Interviewer: A helix-borne phenylalanine stands out at this site on our target, a YCII-related domain-containing protein from Bacteroidota.

The target sequence is: MKKLLIILLLFSGMLAQAQKEDREMTYKEGDVEFHMKMFYMLIFIRGDQSEEFSEKQLFDMQNEHLAHINEMAEAGAVLMAGPFGGDGEKRGILIFDVDTEAEVVEWMKGDPFIQNGRLTYEIHSWWTEKGKCLF

The starting minibinder is: SSELSEETKERIREAVKDAELEESKRGLEYYTVQVKNEDSDDEDDYDTYFLILLDDSGDVLVVKVVNNDIYFYFLKLK

The predicted pose of the binder on its target:
Amino acid sequence: MKKLLIILLLFSGMLAQAQKEDREMTYKEGDVEFHMKMFYMLIFIRGDQSEEFSEKQLFDMQNEHLAHINEMAEAGAVLMAGPFGGDGEKRGILIFDVDTEAEVVEWMKGDPFIQNGRLTYEIHSWWTEKGKCLF
Amino acid sequence: SSELSEETKERIREAVKDAELEESKRGLEYYTVQVKNEDSDDEDDYDTYFLILLDDSGDVLVVKVVNNDIYFYFLKLK
């Protein structure tokens, strides 16, 4: 009994470890080193809009969506967020600093627009140089 | 780029002059403005814009709600 439980716990840990991606690399060009890190880029996509809401209800849901994004940022999971301009199908992005795609999916369960299907998303592995800032 | 027309931007800036600053349940400061829809033959056809204040310099996130959908734009009020 104890040996079987220990084996199951180790196996569960191995499965969690097997899902983790290597998110860092360094490459050299001459005497210069580039330190790269992978982040998950989530792209929001327009989903099913058939359920009707008042203008104020939609604005209030938008505010809750922004509040959830802020919660993820305060937890250190999301580093950057922003909408695309205009009226295209792609609505905005989130940049996640988490170890697995599954963690992104788990976080997104708290988004009211994902919950009601008005948004969906796609997730991309996105490599960039560490320490660069937009501003 | 998918931007608001310059005419619409100016109408929003004009409408904001008479708008009151509002606060959401979560503490977001914003304006609500209605701007006549120039693409409509109906003289009473207005679009509703919510303008969330991003900073003290007049940068806003424009949330346009029309036909049960939400669109986003950036605008500088000043």
């Amino acid at each position: 009994m104890k040996k079987l439980l220990i084996i199951l716990l180790l196996f569960s840990g191995m499965l969690a470890q097997a899902q983790k991606e290597d998110r860092e690399m360094t490459y050299k060009e001459g005497d210069v080193e580039f330190h790269m890190k992978m982040f998950y880029m989530l792209i929001f996509i327009r989903g099913d809009q058939s359920e009707e809401f008042s203008e104020k209800q939609l604005f209030d849901m938008q505010n809750e969506h922004l509040a959830h994004i802020n919660e993820m940022a305060e937890a250190g999971a999301v580093l950057m967020a922003g909408p695309f301009g205009g009226d295209g199908e792609k609505r905005g992005i989130l940049i996640f600093d988490v170890d697995t795609e599954a963690e992104v999916v788990e976080w997104m369960k708290g988004d009211p627009f994902i919950q009601n299907g008005r948004l969906t998303y796609e997730i991309h592995s996105w490599w960039t140089e560490k320490g660069k800032c937009l501003f | 780029s998918s931007e608001l027309s310059e005419e619409t931007k100016e109408r929003i800036r004009e409408a904001v002059k008479d708008a009151e600053l509002e606060e959401s349940k979560r503490g977001l400061e914003y304006y609500t403005v209605q701007v006549k829809n120039e693409d409509s033959d109906d003289e009473d056809d207005y679009d509703t814009y919510f303008l969330i204040l991003l900073d003290d310099s007049g940068d806003v996130l424009v949330v346009k709600v029309v036909n049960n959908d939400i669109y986003f734009y950036f605008l500088k009020l000043k």

How do they meet?

Designer: Every structure and binding effect here is computed, and none is measured. The binder lays its strands against a target helix, with Tyr30, Phe50, Ile52 and Val63 gathered around that phenylalanine, Phe59. The binder's Asn68 and Asp69 reach the target's Phe53 backbone and Arg46, respectively. We compare each variant with the template, the best design so far.

Interviewer: After Phe50→Leu and Leu61→Met, how well does this binder bind?

Designer: Far better, the prediction says. Leu50 keeps the target's Phe59 but lets go of Glu55, while Met61 reaches the target's Leu66, which Leu61 does not. The binder's Leu28 also gains Leu66, as Tyr30 and Ile52 leave Phe59. Broader hydrophobic cover along the helix may explain the gain, though neither substitution is tested alone. This becomes the template.

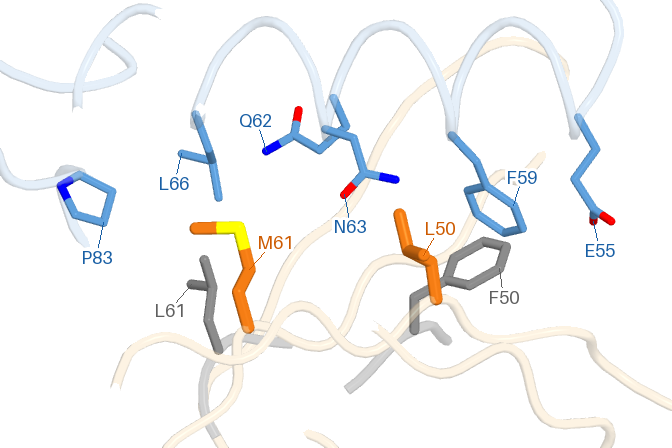
Phe50→Leu and Leu61→Met near the target's Phe59 and Leu66, with old side chains gray, new ones orange and target residues blue. Here and below, any dashes link polar atoms that lie close in one sampled model; the description keeps to bonds found in a majority of the models.

Interviewer: Does binding survive Leu28→Ile and Lys64→Ala intact?

Designer: Yes, it is predicted to stay about the same. On its strand, Ile28 touches the target's Asn63, Leu66 and Ala67 just as leucine does, and Ala64 gives up only a faint contact with Phe59. The template stays.

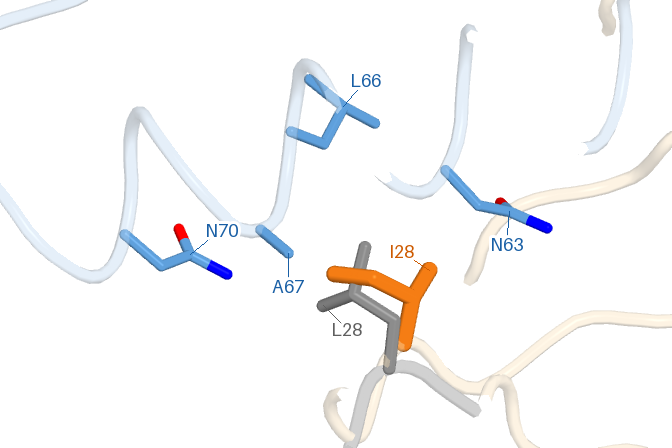
Leu28→Ile beside the target's Asn63, Leu66 and Ala67.

Interviewer: Are Ser2→Arg and Leu54→Ala likely to harm binding?

Designer: Yes, severely: the prediction no longer places the binder reliably. Neither original loop residue holds a steady target contact, so the contacts don't explain it. We keep the template.

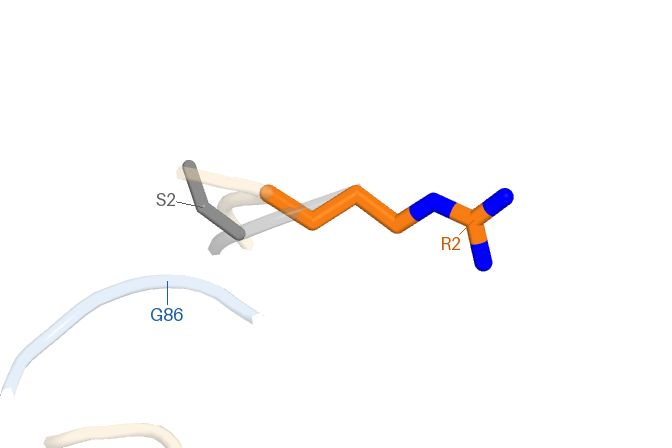
Ser2→Arg near the target's Gly86.

Interviewer: How does binding fare after Ile52→Met and Asp69→Glu?

Designer: Probably far worse, with no dependable model of the complex. In the template, Ile52 rests against the target's Asn63 and Leu66, and Asp69 forms a salt bridge with Arg46. Both replacements keep the general chemistry but are longer, so reach may matter at one or both strand positions. Neither is kept.

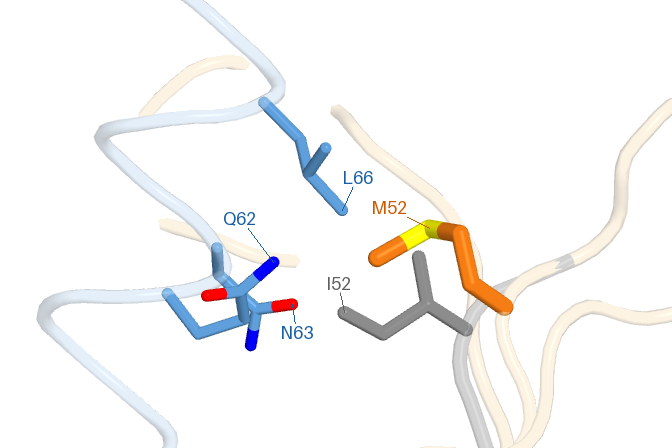
Ile52→Met facing the target's Gln62, Asn63 and Leu66.

Interviewer: Does binding hold up under Asp69→Val and Phe74→Met?

Designer: No, it is predicted to weaken greatly. Uncharged Val69 loses the salt bridge to the target's Arg46 and only grazes Arg118. Met74 drops the contact that the phenylalanine ring makes with the target's Pro83. Either loss could be responsible, and the template stands.

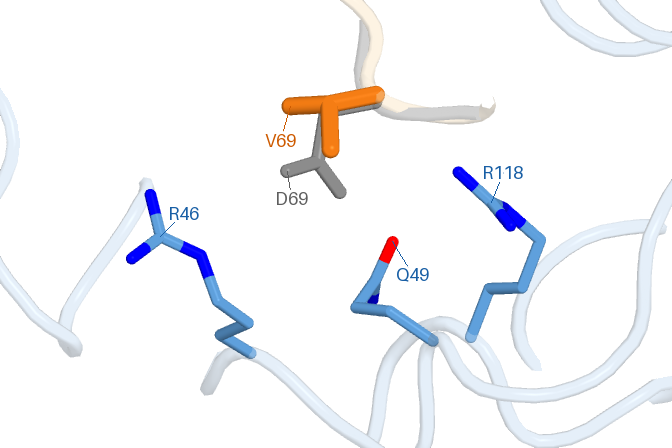
Asp69→Val among the target's Arg46, Gln49 and Arg118.

Interviewer: Would Ile70→Val and Phe72→Tyr be harmful?

Designer: Very likely, and by a lot; no trustworthy arrangement emerges. On the binder's fifth strand, Ile70 touches the target's Leu58, Gln62 and Phe113, and Phe72 touches Pro83. Valine removes a carbon and tyrosine adds a hydroxyl, but this pair cannot tell us which matters. The template is unchanged.

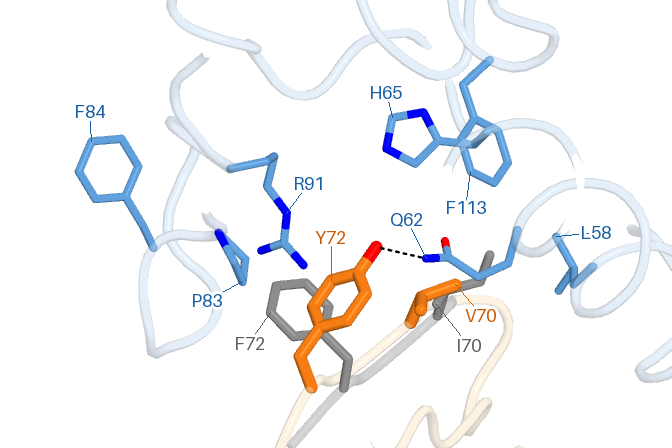
Ile70→Val and Phe72→Tyr near the target's Leu58, Gln62, Pro83 and Phe113.

Interviewer: Where do Thr48→Asn and Asn68→Tyr leave binding?

Designer: Much weaker, by prediction. Asn48 keeps threonine's contacts and adds a hydrogen bond to the target's Glu55. But in the binder's loop, Tyr68 loses asparagine's hydrogen bonds to the target backbone at Gln49, Glu51 and Phe53. A small amide suits exposed backbone better than a bulky ring, so I suspect that loss. We drop both.

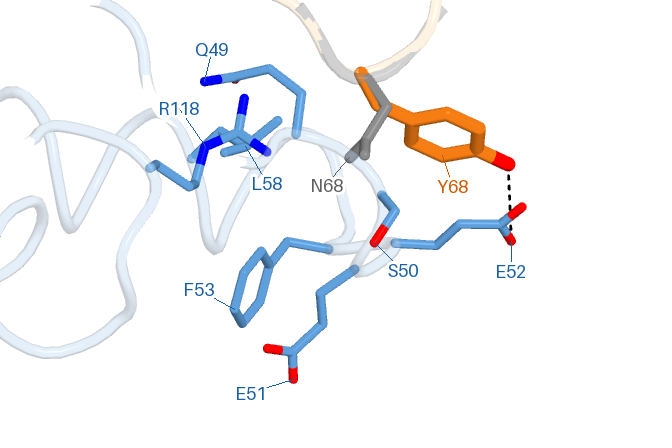
Asn68→Tyr against the target's Gln49, Glu51, Glu52 and Phe53.

Interviewer: Does binding come through Tyr71→Arg and Phe74→Pro intact?

Designer: No, the computed loss is large. Arg71 turns a marginal contact with the target's Asp87 into a salt bridge, but Pro74 abandons Pro83, and the binder's Met61 leaves Leu66. Proline also lacks the backbone NH used in strand pairing. Both variants replacing Phe74 lose Pro83 and fare badly, which hints that the ring matters. The template stays.

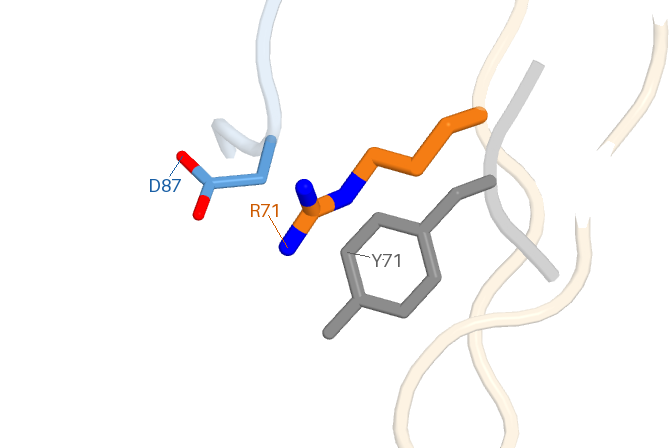
Tyr71→Arg next to the target's Asp87.

Interviewer: Are Leu54→Ile and Lys64→Gln likely to hurt?

Designer: Yes, predicted binding is plainly worse. The binder's position 54 has no steady target contact either way, and Gln64 skims the target's Phe59 as lysine does. The contacts offer no explanation, and neither substitution carries forward.

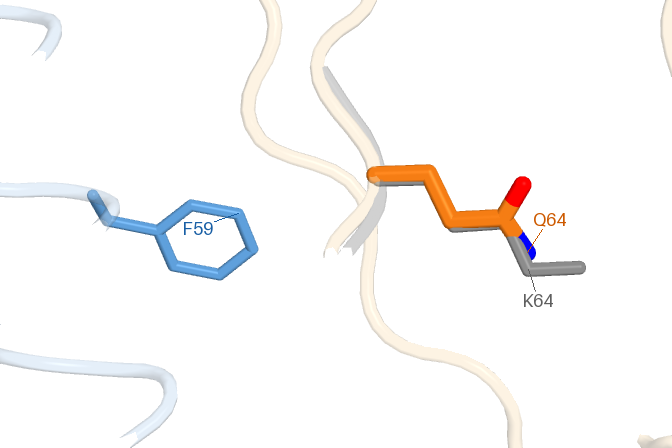
Lys64→Gln near the target's Phe59.

Interviewer: After Ile52→Thr and Phe72→Gln, how well does it bind?

Designer: Probably better than before. Threonine is branched like isoleucine and keeps the target's Leu66, while its hydroxyl allows a hydrogen bond to Asn63. That plausibly suits a patch that is part greasy, part polar. Gln72 trades the ring's contact with Pro83 for light touches there and at Gln62. The binder's Asn68 gains a hydrogen bond to Arg118 but loses those to Gln49 and Glu51. The pair enters the template together.

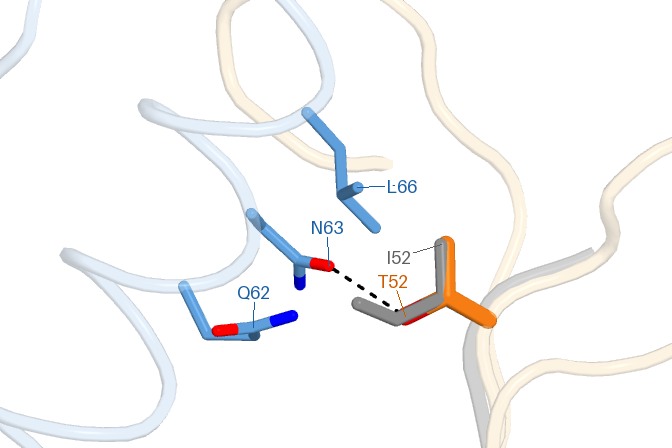
Ile52→Thr facing the target's Gln62, Asn63 and Leu66.

Interviewer: Does binding withstand Val63→Ser and Ile70→Val?

Designer: Yes, and it is predicted to improve. The binder's Val63 leans on the target's Phe59 and Gln62, whereas Ser63 hydrogen-bonds to Gln62, which Gln72 now also contacts. Val70 keeps the target's Leu58, exchanges Phe113 for Gln62 and gains a backbone hydrogen bond to Arg91. So valine is acceptable here, and its earlier setback may reflect Tyr72 or the different surroundings. This is the new template.

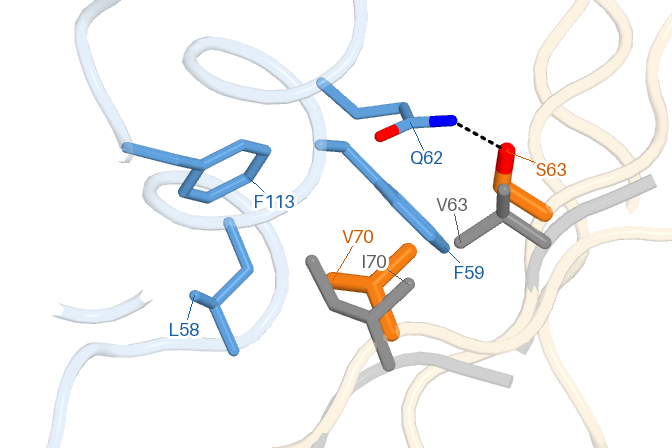
Ile70→Val and Val63→Ser around the target's Leu58, Phe59, Gln62 and Phe113.

Interviewer: Are Ser2→Val and Tyr71→Trp likely to be harmful?

Designer: No, likely neutral. The binder's position 2 shifts from the target's Gly85 to Gly86. The larger Trp71 keeps Asp87 and adds Arg91, but the binder's Val70 loses its backbone bond to that arginine, so the changes may cancel. The template remains.

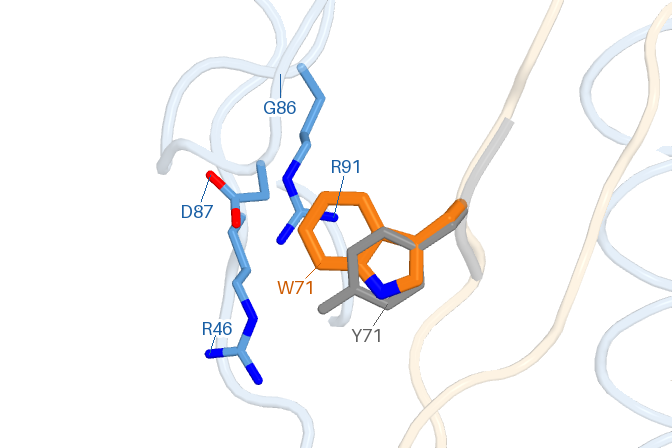
Tyr71→Trp near the target's Asp87 and Arg91.

Interviewer: What happens to binding with Tyr49→Trp and Val65→Met?

Designer: It is expected to fall sharply. The binder's position 49 only brushes the target's Phe59 with either ring. Met65 keeps Leu58 and Phe59 but loses valine's contact with Glu55, while the binder's Asn68 leaves Glu52 and Val70 leaves Leu58. The longer side chain may push its neighbors off the target. We discard both.

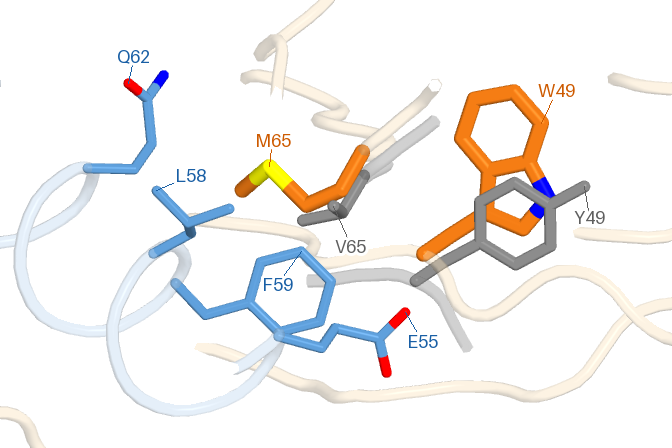
Val65→Met and Tyr49→Trp by the target's Glu55, Leu58 and Phe59.

Interviewer: Does binding survive Arg26→His and Asn68→Val?

Designer: No, predicted binding drops steeply, and the binder's placement becomes uncertain. In the template, the loop residue Arg26 lies along the target's Glu64 and Ala67 and forms a salt bridge with Glu71. Histidine is shorter and mostly uncharged, and valine's side chain cannot replace Asn68's hydrogen bond to the target's Phe53 backbone. Either could matter, and neither is adopted.

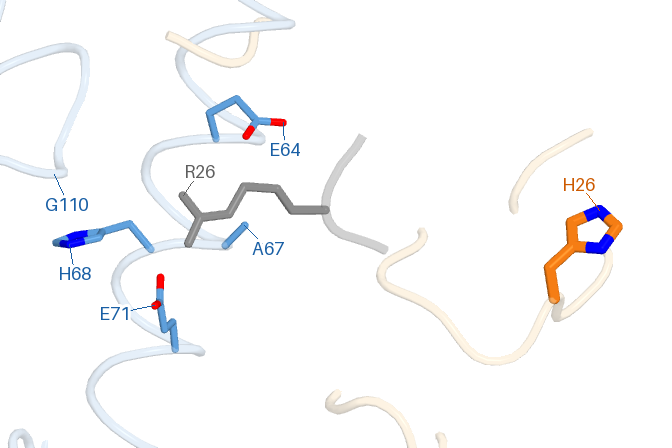
Arg26→His near the target's Glu64, Ala67 and Glu71, with the variant overlaid on the template's pose.

Interviewer: Would Met61→Ile and Lys64→Ser damage binding?

Designer: Probably badly; the modelled complex is no longer dependable. Met61 spans the target's Leu66 and Pro83, which shorter, branched isoleucine may not manage. The binder's Lys64 hardly meets the target and gives way to alanine in a neutral variant, so I suspect position 61 more, without proof. The template holds.

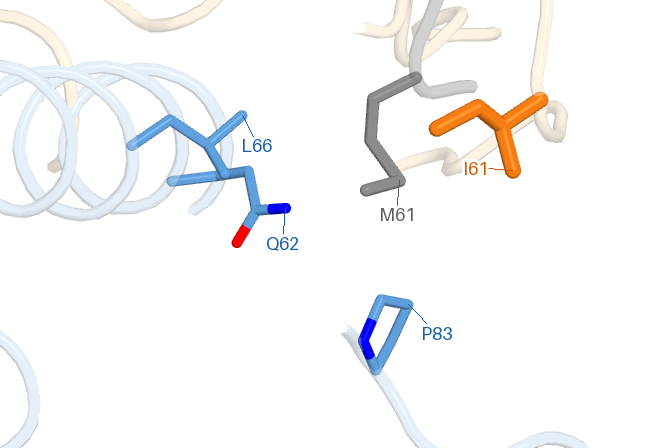
Met61→Ile near the target's Leu66 and Pro83, with the variant overlaid on the template's pose.

Interviewer: How well does it bind after Tyr30→Asn and Thr52→Met?

Designer: Probably far less well, with no credible docking. The binder's Tyr30 only skims the target's Asn63, while Thr52 hydrogen-bonds to it and touches Leu66. Methionine has no hydroxyl and needs more room. Both variants with Met52 do poorly, suggesting a preference for compact side chains, though each carries another substitution. The template stays.

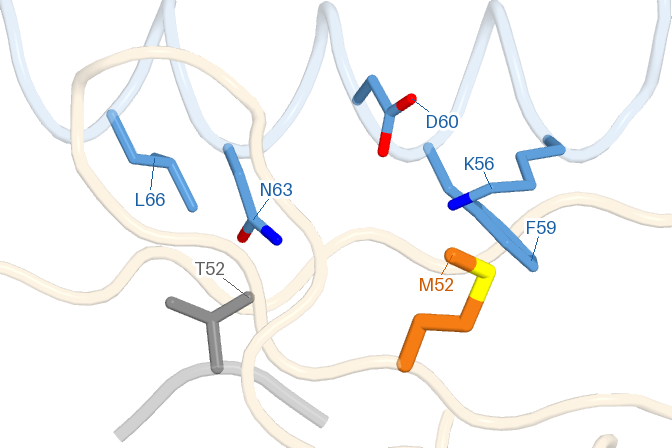
Thr52→Met near the target's Asn63 and Leu66, with the variant overlaid on the template's pose.

Interviewer: Does binding stay intact with Val70→Asp and Gln72→Phe?

Designer: No, it is predicted to weaken a great deal. Asp70 gains salt bridges to the target's Arg91 and Arg118 but surrenders Leu58 and Gln62. Phe72 regains Pro83 but loses glutamine's hydrogen bond to Gln62, and the binder's Asn68 loses Glu52 and Phe53. The salt bridges may not repay the cost of putting a charge in a hydrophobic spot. We keep neither.

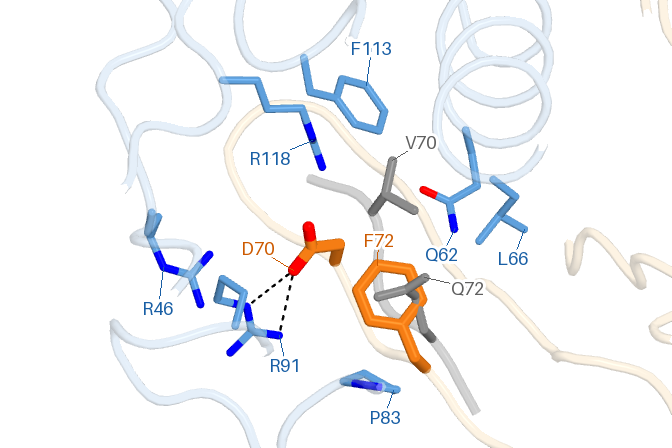
Val70→Asp and Gln72→Phe among the target's Gln62, Pro83, Arg91 and Arg118.

Interviewer: Are Leu50→His and Val65→Tyr likely to do harm?

Designer: Yes, a great deal; the prediction finds no convincing fit. Leu50 covers the target's Phe59, Gln62 and Asn63, and Val65 nestles against Glu55, Leu58 and Phe59. Histidine brings polarity to that patch, and tyrosine, like methionine before it, may be too big for position 65. The template is retained.

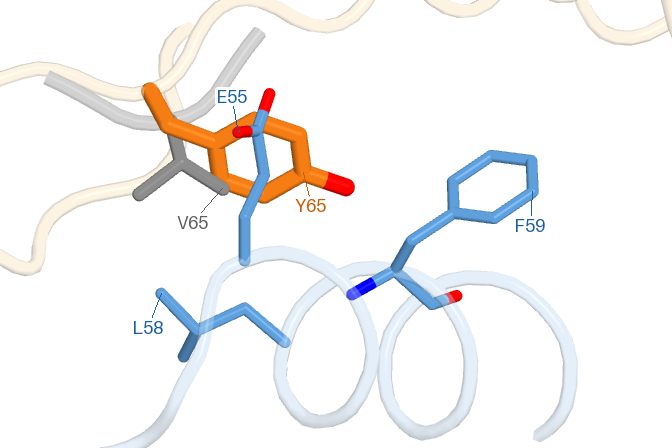
Val65→Tyr against the target's Glu55, Leu58 and Phe59.

Interviewer: And how is binding after Leu28→Pro and Leu50→Glu?

Designer: Probably far worse, again without a reliable placement. Leu28 covers the target's Leu66 and Ala67, and proline could distort its strand. Glu50 would put a charge where leucine meets the target's Phe59 ring. Both are plausible causes, and the template stays.

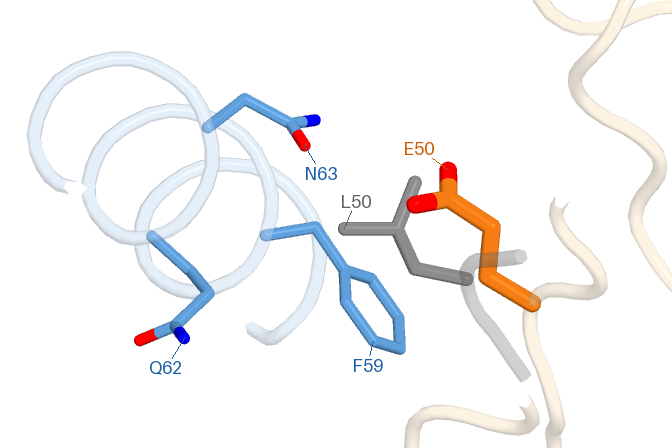
Leu50→Glu facing the target's Phe59, Gln62 and Asn63.

Interviewer: Which design comes out best overall?

Designer: The template carrying Phe50→Leu, Ile52→Thr, Leu61→Met, Val63→Ser, Ile70→Val and Phe72→Gln. It is predicted to bind far better than the start, with a confidently modelled interface.

Its sequence is: SSELSEETKERIREAVKDAELEESKRGLEYYTVQVKNEDSDDEDDYDTYLLTLLDDSGDVMVSKVVNNDVYQYFLKLK

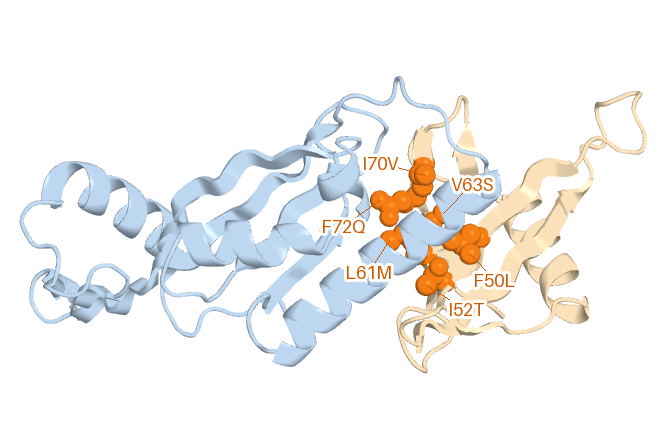
The whole final complex, with the target pale blue, the binder pale orange and side chains that differ from the start as orange spheres.

Interviewer: What does this target want from a binder?

Designer: The predictions favor modestly sized hydrophobic side chains over the target's Leu58, Phe59 and Leu66: leucine at binder position 50, valine at 65 and 70, leucine or isoleucine at 28, and methionine at 61. Between those patches, the target's Gln62 and Asn63 appear to want hydrogen-bonding partners, supplied by the binder's Thr52, Ser63 and Gln72.

Around the edges, they favor keeping the binder's Asn68 against the target's Phe53 backbone, Asp69 with Arg46, Arg26 with Glu71, and Phe74 on Pro83. They disfavor longer side chains at binder positions 52 and 65, charge at 50 and 70, and proline in the contacting strands. Because the substitutions come in pairs, each preference is an inference. The predictions also caution against accepting a new salt bridge at the price of existing hydrophobic contacts.